# Fitting an antibody to the loops and tail of a Rieske protein

The target is a Rieske domain-containing protein from a Myxococcales bacterium. The surface covered by the binder is made mostly of loops. Prolines and an exposed phenylalanine offer greasy patches, acidic side chains lie among them, and the chain ends in a tail crowded with arginines. A good partner has to satisfy both characters, oily and charged, at once.

The binder is an antibody Fv, a heavy variable domain (VH) paired with a light one (VL). Structures and verdicts alike were computed here, not measured. Whether any of these designs binds in reality is unknown.

Target sequence: MAYERVANLNDIPHGRGLCVEIGPVEVGLFRVGGEVYAMENRCPHGDAQLSEGDLAGCVIVCSAHGWDFDVTTGFKPGDPDGFPIPCFAVRIDGDDVSVDVDDVINMRRRR

Starting design: VH: EVQLVESGGGLVQPGGSLRLSCAASGFTFDDYFMHWVRQAPGKGLEWVGLIVAVNGGTIYDPKFQDRATISADNSKNTAYLQMNSLRAEDTAVYYCAREYGRVLLYWGQGTLVTVSS VL: DIQMTQSPSSLSASVGDRVTITCRASRDIGKLLNWYQQKPGKAPKVLIYYASRLAEGVPSRFSGSGSGTDYTLTISSLQPEDFATYYCLQRVDISPTFGQGTKVEIK

Backbone model:
Amino acid sequence: MAYERVANLNDIPHGRGLCVEIGPVEVGLFRVGGEVYAMENRCPHGDAQLSEGDLAGCVIVCSAHGWDFDVTTGFKPGDPDGFPIPCFAVRIDGDDVSVDVDDVINMRRRR
Amino acid sequence: EVQLVESGGGLVQPGGSLRLSCAASGFTFDDYFMHWVRQAPGKGLEWVGLIVAVNGGTIYDPKFQDRATISADNSKNTAYLQMNSLRAEDTAVYYCAREYGRVLLYWGQGTLVTVSS
Amino acid sequence: DIQMTQSPSSLSASVGDRVTITCRASRDIGKLLNWYQQKPGKAPKVLIYYASRLAEGVPSRFSGSGSGTDYTLTISSLQPEDFATYYCLQRVDISPTFGQGTKVEIK
């Protein structure tokens, strides 16, 4: 597991996301309050980048078909039995945003 | 190191059933989607379906939806493919693969299923 | 339900030749296309992600290009170890689709 620095915090837009790439993984970065969340950046319904959608609270709305996802969980709101979008660990050091795409945080059961 | 090992192949009569296993190691099984892909002798690759290990959700290629069941036992780090009503055209090497991003990055060695009288 | 059509289905080439394989999707797939190499008796191995990104450990003689519906895998100088079958795979939605494959034989 290794964090990769991918963005300056101030480059992540409010009201949508920022797309970055780590190896084979396309990652969307989303600011919600004082936090940054990272998830795979493609709508499972098609090829639309989630980062180009509209972010309202913690819910990103896909621009192509209007599907919504909670960026903190990777699931459609209220659908825990659906197909999640993988979410990744994020570290912020000053303005440096780093992501570890090998640390998938939203698919492990609570212990 | 990520490893996937398929097993459970062999000779089956037409109309029969078979359960294949994909034993996984070197990663947190719950974190990833697991795919099944098959290949008939001399033919191309054919996607069968996937399982979302964390919640057990499955998706199948429509041509298998009636006769395939993908499942997982997360305590054993193992995915399964159950095939029913087997026919000669189901003779194939069956692979499991782990997704990483939108890439089937890690593959097992495959297990051969032969459907013959 | 995206169909992937590869061409040619097979080809023969000499060591050092430039080889080009094409893959056409039935609709725009937004560069969500991967290329795989499969040697006889072995599992497939990914060469190219997202149409053009070289996978780790893959020789630089392999490259990918394309957008929309038309994608190309190129081997700039064919080597003896490149005898294999090559597949494209779209991963636009959860249900990926392989191309039919292209068998490359070394003369």
């Amino acid at each position: 597991m290794a964090y990769e620095r991918v963005a300056n915090l101030n480059d992540i837009p409010h009201g949508r996301g920022l797309c970055v790439e780590i190896g084979p993984v396309e990652v969307g970065l989303f600011r919600v309050g004082g936090e940054v969340y990272a998830m795979e950046n493609r709508c499972p319904h098609g090829d639309a980048q989630l980062s180009e959608g509209d972010l309202a609270g913690c819910v990103i709305v896909c621009s192509a078909h209007g599907w919504d996802f909670d960026v903190t969980t990777g699931f459609k709101p209220g659908d825990p039995d659906g197909f999640p979008i993988p979410c990744f660990a994020v570290r912020i050091d000053g303005d440096d945003v780093s992501v570890d795409v090998d640390d998938v945080i939203n698919m492990r059961r609570r212990r | 190191e990520v490893q996937l090992v398929e097993s459970g192949g062999g000779l089956v009569q037409p109309g029969g059933s078979l359960r294949l296993s994909c034993a996984a190691s070197g990663f947190t099984f719950d974190d990833y989607f697991m795919h099944w892909v098959r290949q008939a002798p001399g033919k191309g690759l054919e996607w069968v379906g996937l399982i979302v290990a964390v919640n057990g959700g499955t998706i199948y290629d429509p041509k298998f939806q009636d006769r395939a069941t993908i499942s997982a036992d997360n305590s054993k780090n193992t995915a399964y493919l159950q095939m029913n009503s087997l026919r000669a055209e189901d003779t194939a090497v069956y692979y499991c693969a782990r997704e990483y991003g939108r890439v089937l990055l890690y593959w097992g060695q495959g297990t051969l299923v032969t459907v013959s009288s | 339900d995206i169909q992937m059509t590869q061409s040619p289905s097979s080809l023969s080439a000499s060591v050092g030749d430039r080889v080009t394989i094409t893959c056409r999707a039935s609709r725009d797939i937004g560069k969500l296309l991967n290329w795989y190499q499969q040697k006889p008796g072995k599992a497939p191995k990914v060469l190219i992600y997202y149409a053009s990104r070289l996978a780790e450990g893959v020789p630089s003689r392999f490259s990918g290009s394309g957008s929309g519906t038309d994608y190309t895998l190129t081997i700039s100088s064919l080597q003896p170890e490149d005898f294999a079958t090559y597949y494209c795979l779209q991963r636009v939605d959860i249900s990926p689709t392989f191309g039919q494959g292209t068998k490359v034989e070394i003369k």

Residues are numbered sequentially along each chain, not by an antibody scheme.

In the starting model, VH covered the tail and much of the loop surface. VH D31 formed a salt bridge with target R108, VH V54 lay against M107, and VH V52 and I59 rested on F83. The side chain of VH N55 hydrogen-bonded to the backbone of D81 and G82. VH Y100, in CDR-H3, reached P24, V25 and D102. VL added Y49 and Y50 against P24, a salt bridge from R53 to E21, and V92 and I94 near the loop that runs from P44 to D47.

Each step below changed one or two residues of the best design so far, called the parent.

## VH V54→G and VL I29→V

The first step paired a substitution in CDR-H2 with one in CDR-L1. The calculation strongly disfavored the pair, and the starting design stayed as the parent. V54 had packed against target M107, with its backbone hydrogen-bonded to R109, while I29 had only grazed D47. The variant gave no reliable placement of the two chains. Glycine has no side chain to set against M107, which may have mattered, but the two changes were not separated.

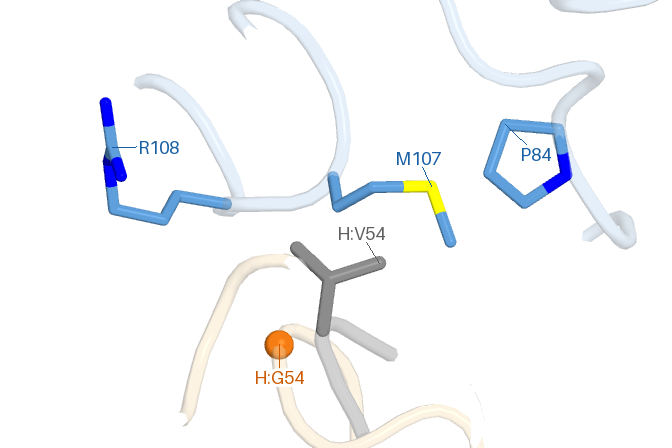
VH V54→G near target P84, M107 and R108, with the old side chain in gray, the new one in orange and the target's residues in blue. Throughout, dashed lines are the polar contacts of just the one model drawn; a bond that most other predictions lack is treated as absent in the text.

## VL L32→Q

This step changed a CDR-L1 residue beside two charged target side chains, R42 and D47. The substitution was favored by the calculation, so Q32 was carried forward. Leucine had touched both residues, whereas glutamine kept only R42. Two other contacts also disappeared: a hydrogen bond from the side chain of VH R102 to the backbone of R42, and the packing of VL Y50 on P24. The gain therefore did not come from more contacts. A likely reason is polarity, since glutamine suits charged neighbors better than leucine does.

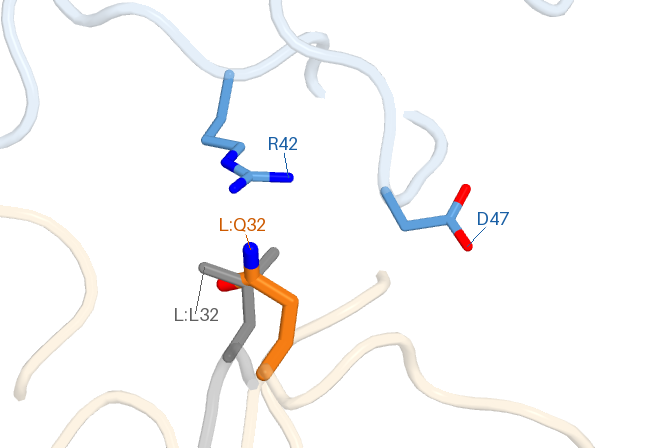
VL L32→Q beside target R42 and D47.

## VL Y49→N

Y49 is a framework residue just ahead of CDR-L2, and here it became asparagine. The result was strongly disfavored, and the parent was kept. The tyrosine had lain against target G23 and P24; with asparagine, the model no longer settled on a dependable arrangement. Asparagine is smaller and has no aromatic ring, so it probably could not cover the proline in the same way.

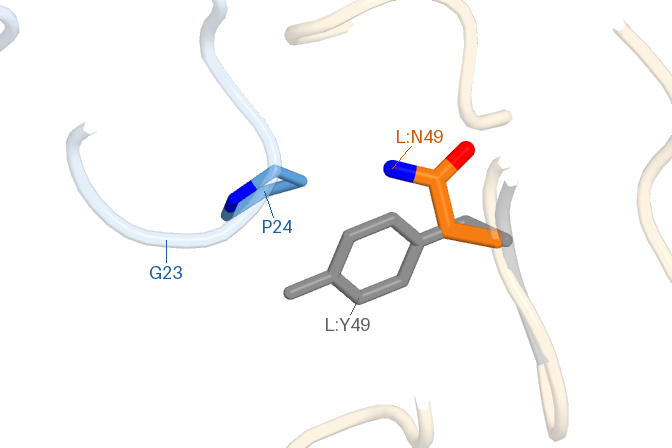
VL Y49→N near target G23 and P24, with the variant laid onto the earlier design's pose.

## VL Y49→H and VL I94→H

Two histidines came in together, one at the same framework position and one in CDR-L3. The calculation strongly disfavored this pair too, leaving the parent unchanged. Y49 had covered G23 and P24, and I94 had rested on F83. Neither contact could be traced in the variant, whose docking was uncertain. Histidine is more polar than either residue it replaced, a plausible handicap on these greasy spots, though the pair does not show which change did the harm.

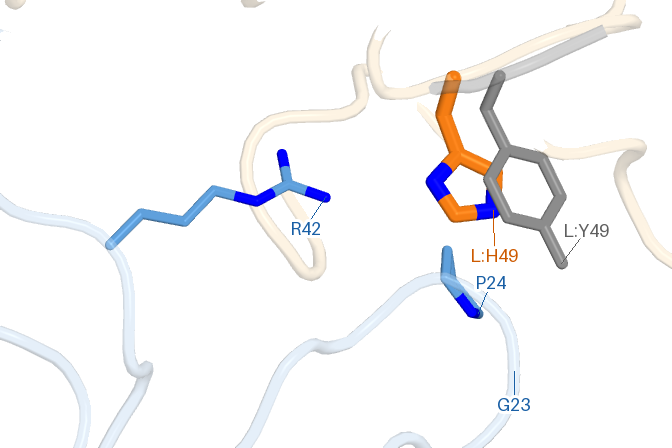
VL Y49→H near target G23, P24 and R42.

## VH F33→V

In CDR-H1, a phenylalanine was cut down to valine. This was strongly disfavored, and F33 stayed. In the parent, its ring touched F83, P84 and M107, bridging the phenylalanine loop and the tail. The variant's pose could not be trusted, so its new contacts are unknown. Valine is still hydrophobic, which points to lost size and aromaticity as the probable problem.

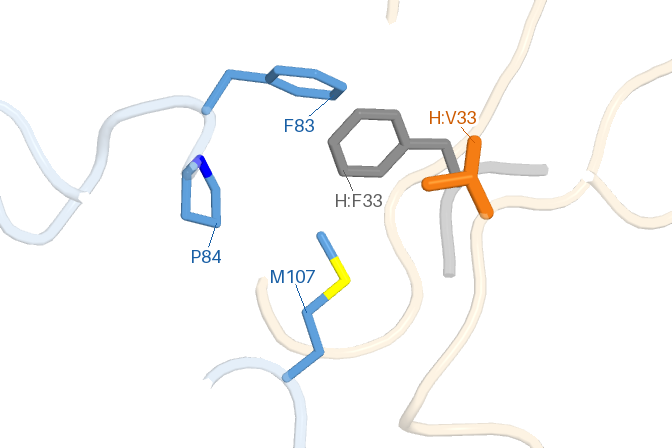
VH F33→V near target F83, P84 and M107.

## VH Y32→R and VH V54→L

This step put arginine in CDR-H1 and a longer hydrophobic residue in CDR-H2. Together they were strongly disfavored by the calculation, and neither was kept. Y32 had packed on target V104, while V54 had touched M107 and R109 and formed a backbone hydrogen bond to R109. The altered pair left no well-defined interface. Trading an aromatic ring for a positive charge beside V104 may have hurt, but the leucine could equally be to blame.

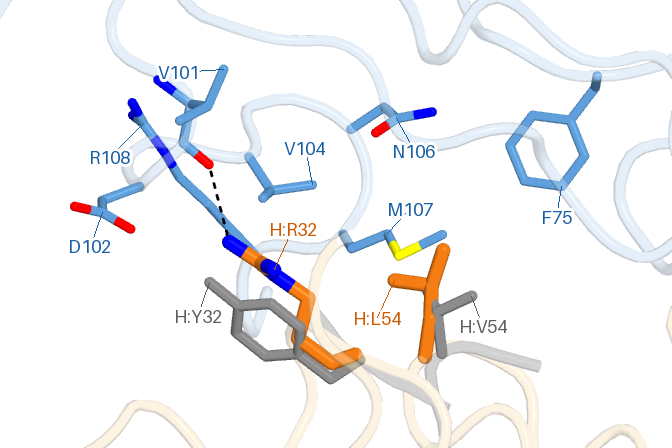
VH Y32→R and V54→L around target V104, M107 and R108.

## VH G101→E

Here the glycine in the middle of CDR-H3 became glutamate. The calculation strongly disfavored it, and the glycine was retained. G101 had made only light contact with P24, V25 and E40, and the variant lost any clear placement. The new side chain is both bulky and negative, and it would sit near the target's own negative E40, so crowding and repulsion are the likely cause.

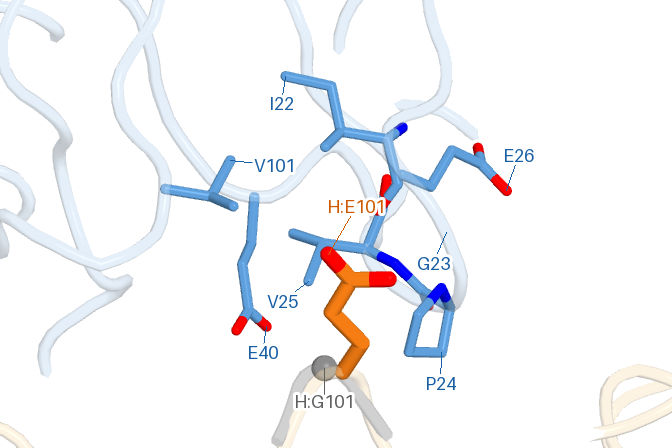
VH G101→E near target P24, V25 and E40, with the variant laid onto the earlier design's pose.

## VH Y100→H

Next to that glycine, Y100 was changed to histidine. The outcome was again strongly disfavored, and the parent stood. Y100 had packed on P24 and V25 and both touched and hydrogen-bonded to D102. None of this could be confirmed with histidine, because the predicted complex became unsure. Histidine's ring is smaller and more polar, so it probably filled the space against P24 and V25 less well.

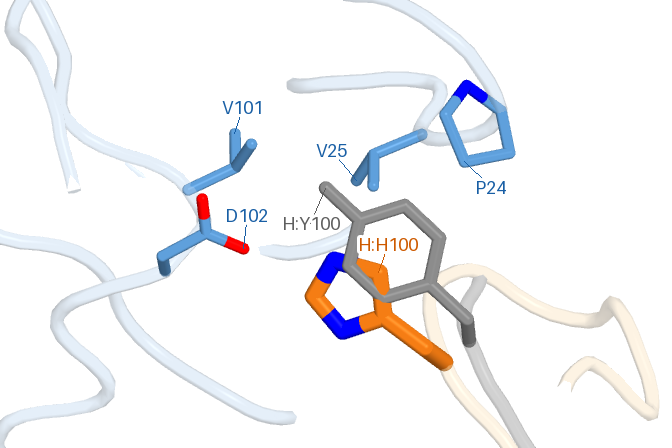
VH Y100→H near target P24, V25 and D102.

## VH D30→P and VH V52→I

One substitution fell in CDR-H1 and the other in CDR-H2. The pair was favored by the calculation, and both were carried forward. Residue 30 brushed M107 before and after. Residue 52 kept its packing on F83 and P84, now with a slightly larger hydrophobic side chain, and VL I94 gained contact with P44. Better filling by isoleucine is a reasonable guess, but the two changes were never tested apart, so the credit stays shared.

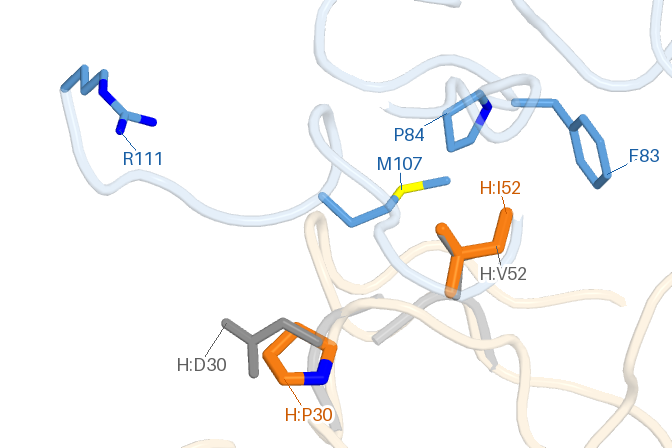
VH D30→P and V52→I near target F83, P84 and M107.

## VL I94→L

This was about as mild as a substitution gets, one hydrophobic residue for another of the same size in CDR-L3. Even so, the calculation strongly disfavored it, and I94 remained. Leucine still packed on P44 and F83, and VH R102 even gained a side-chain hydrogen bond to the backbone of C43. What disappeared was a backbone-to-backbone hydrogen bond between residue 94 and P44. That loss alone hardly accounts for so large a drop, and the contacts offer no fuller explanation.

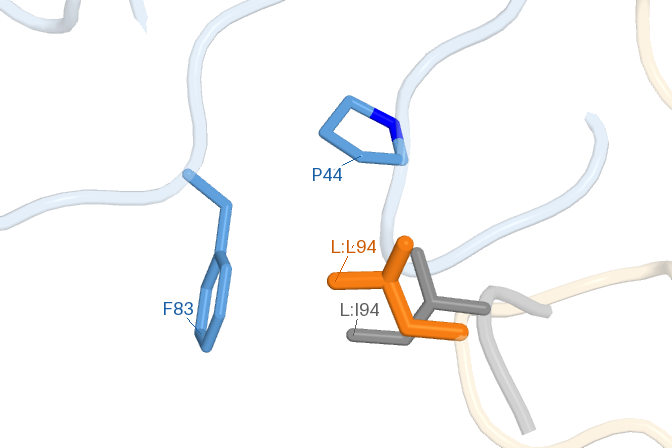
VL I94→L near target P44 and F83.

## VL Y50→N

In CDR-L2, a tyrosine gave way to asparagine. The substitution was favored, and N50 joined the parent. Y50 had touched P24 in the starting design, but by this point it had no steady contact with the target, and neither did the asparagine. The packing of VL I94 on P44 also dropped out. The contacts do not explain the improvement; they suggest only that the tyrosine was no longer doing much here.

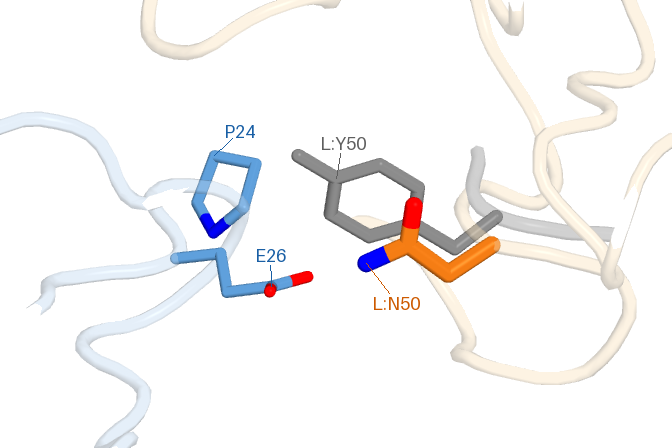
VL Y50→N near target P24 and E26.

## VH Y100→R

Position 100 was changed again, this time to arginine. The calculation disfavored it, though less severely than histidine, and Y100 stayed. Arginine exchanged the hydrogen bond to D102 for a salt bridge and still touched V25, but it lost P24. VH Y32 also came away from V104, while VH F33, V54 and R102 each picked up a contact. Opposite charges facing D102 evidently did not make up for everything the tyrosine supplied, probably including its aromatic cover on P24.

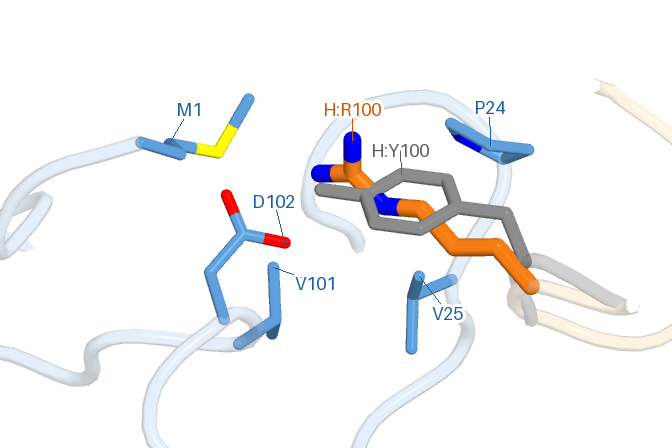
VH Y100→R near target P24, V25 and D102.

## VL I94→R

Arginine then took the place of the CDR-L3 isoleucine. This was disfavored, and the parent did not change. Both side chains packed on F83, so the contact itself survived. Arginine, however, brings a positive charge to a spot where isoleucine offered a purely hydrophobic surface, and that may be the cost.

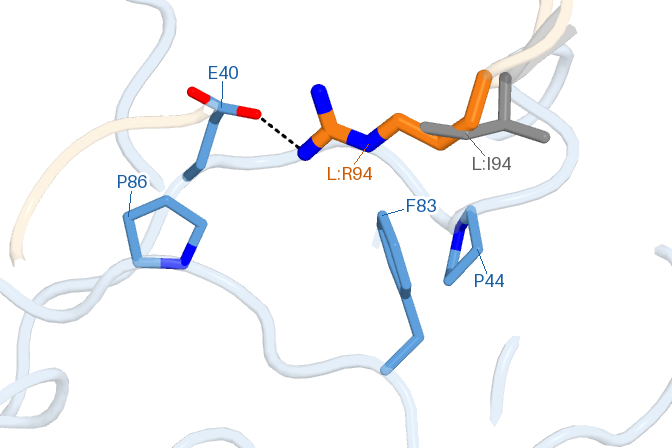
VL I94→R near target E40, P44 and F83.

## VL Q32→F and VL V92→S

This step put a large aromatic residue in CDR-L1 and a small polar one in CDR-L3. The calculation disfavored the combination, and Q32 and V92 were kept. F32 packed on both R42 and D47, one more residue than glutamine had reached. S92 lost valine's packing on D47 but formed a backbone-to-backbone hydrogen bond with G46. VL D28 also came close to D47, setting two negative charges near each other. That repulsion may have contributed, but the share owed to each substitution is unknown.

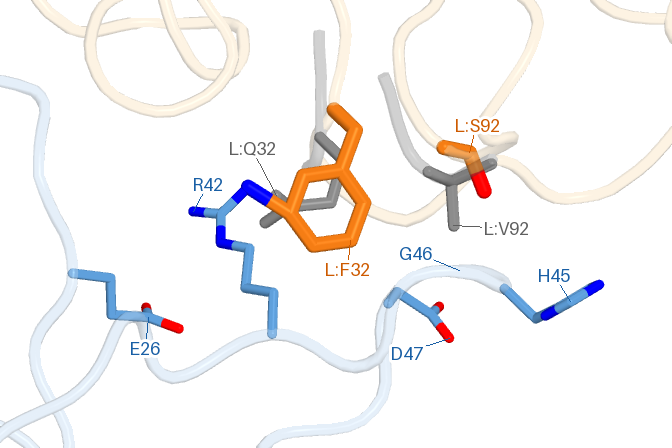
VL Q32→F and V92→S near target R42, G46 and D47.

## VH V54→P

The last step returned to CDR-H2 and replaced V54 with proline. It was strongly disfavored by the calculation, so the valine stayed. Both residues packed on M107, and no other contact changed. The contacts therefore do not show why proline fared so badly.

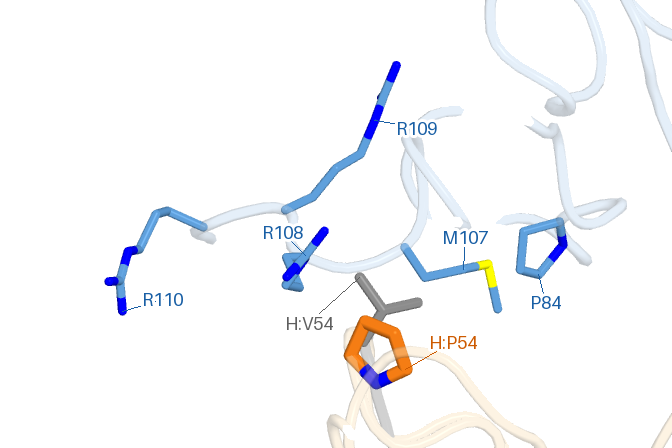
VH V54→P near target M107, R108 and R109.

## The design that came out best

The overall best design carries VH D30→P and V52→I together with VL L32→Q and Y50→N. Compared with the starting design, it was strongly favored by the calculation.

Final design: VH: EVQLVESGGGLVQPGGSLRLSCAASGFTFPDYFMHWVRQAPGKGLEWVGLIIAVNGGTIYDPKFQDRATISADNSKNTAYLQMNSLRAEDTAVYYCAREYGRVLLYWGQGTLVTVSS VL: DIQMTQSPSSLSASVGDRVTITCRASRDIGKQLNWYQQKPGKAPKVLIYNASRLAEGVPSRFSGSGSGTDYTLTISSLQPEDFATYYCLQRVDISPTFGQGTKVEIK

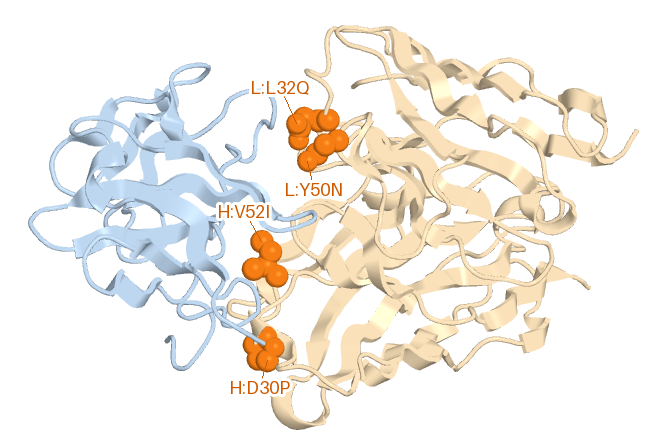
The whole final complex, with the target in pale blue, the binder in pale orange and the side chains that differ from the start as orange spheres.

## What this target wants from a binder

The predictions favor large aromatic side chains where the binder meets the target's prolines and F83. VH F33 did not tolerate valine. VH Y100 tolerated neither histidine nor arginine, even though arginine paired with D102. VL Y49 did not tolerate asparagine, and histidine there failed as part of a pair.

Beside F83, the predictions favor a hydrophobic side chain from VL, and specifically isoleucine at position 94. Arginine and even leucine did worse, so greasiness alone is not enough. Isoleucine at VH 52 also fits this patch, although its benefit was never separated from that of P30.

Against M107, valine at VH 54 is the safe choice. Proline failed there by itself, while glycine and leucine failed only alongside other changes. Near R42 and D47, the predictions favor a polar, uncharged residue at VL 32; phenylalanine did worse there, but together with a second substitution. At VL 50, asparagine was preferred to tyrosine for reasons the contacts leave open.

The charged and polar anchors were never tested, but they persist in the final model: VH D31 with R108, VL R53 with E21, and the side chain of VH N55 with the backbone of D81 and G82. They are sensible to keep. The clearest thing to avoid is a bulky negative residue at VH G101, close to E40.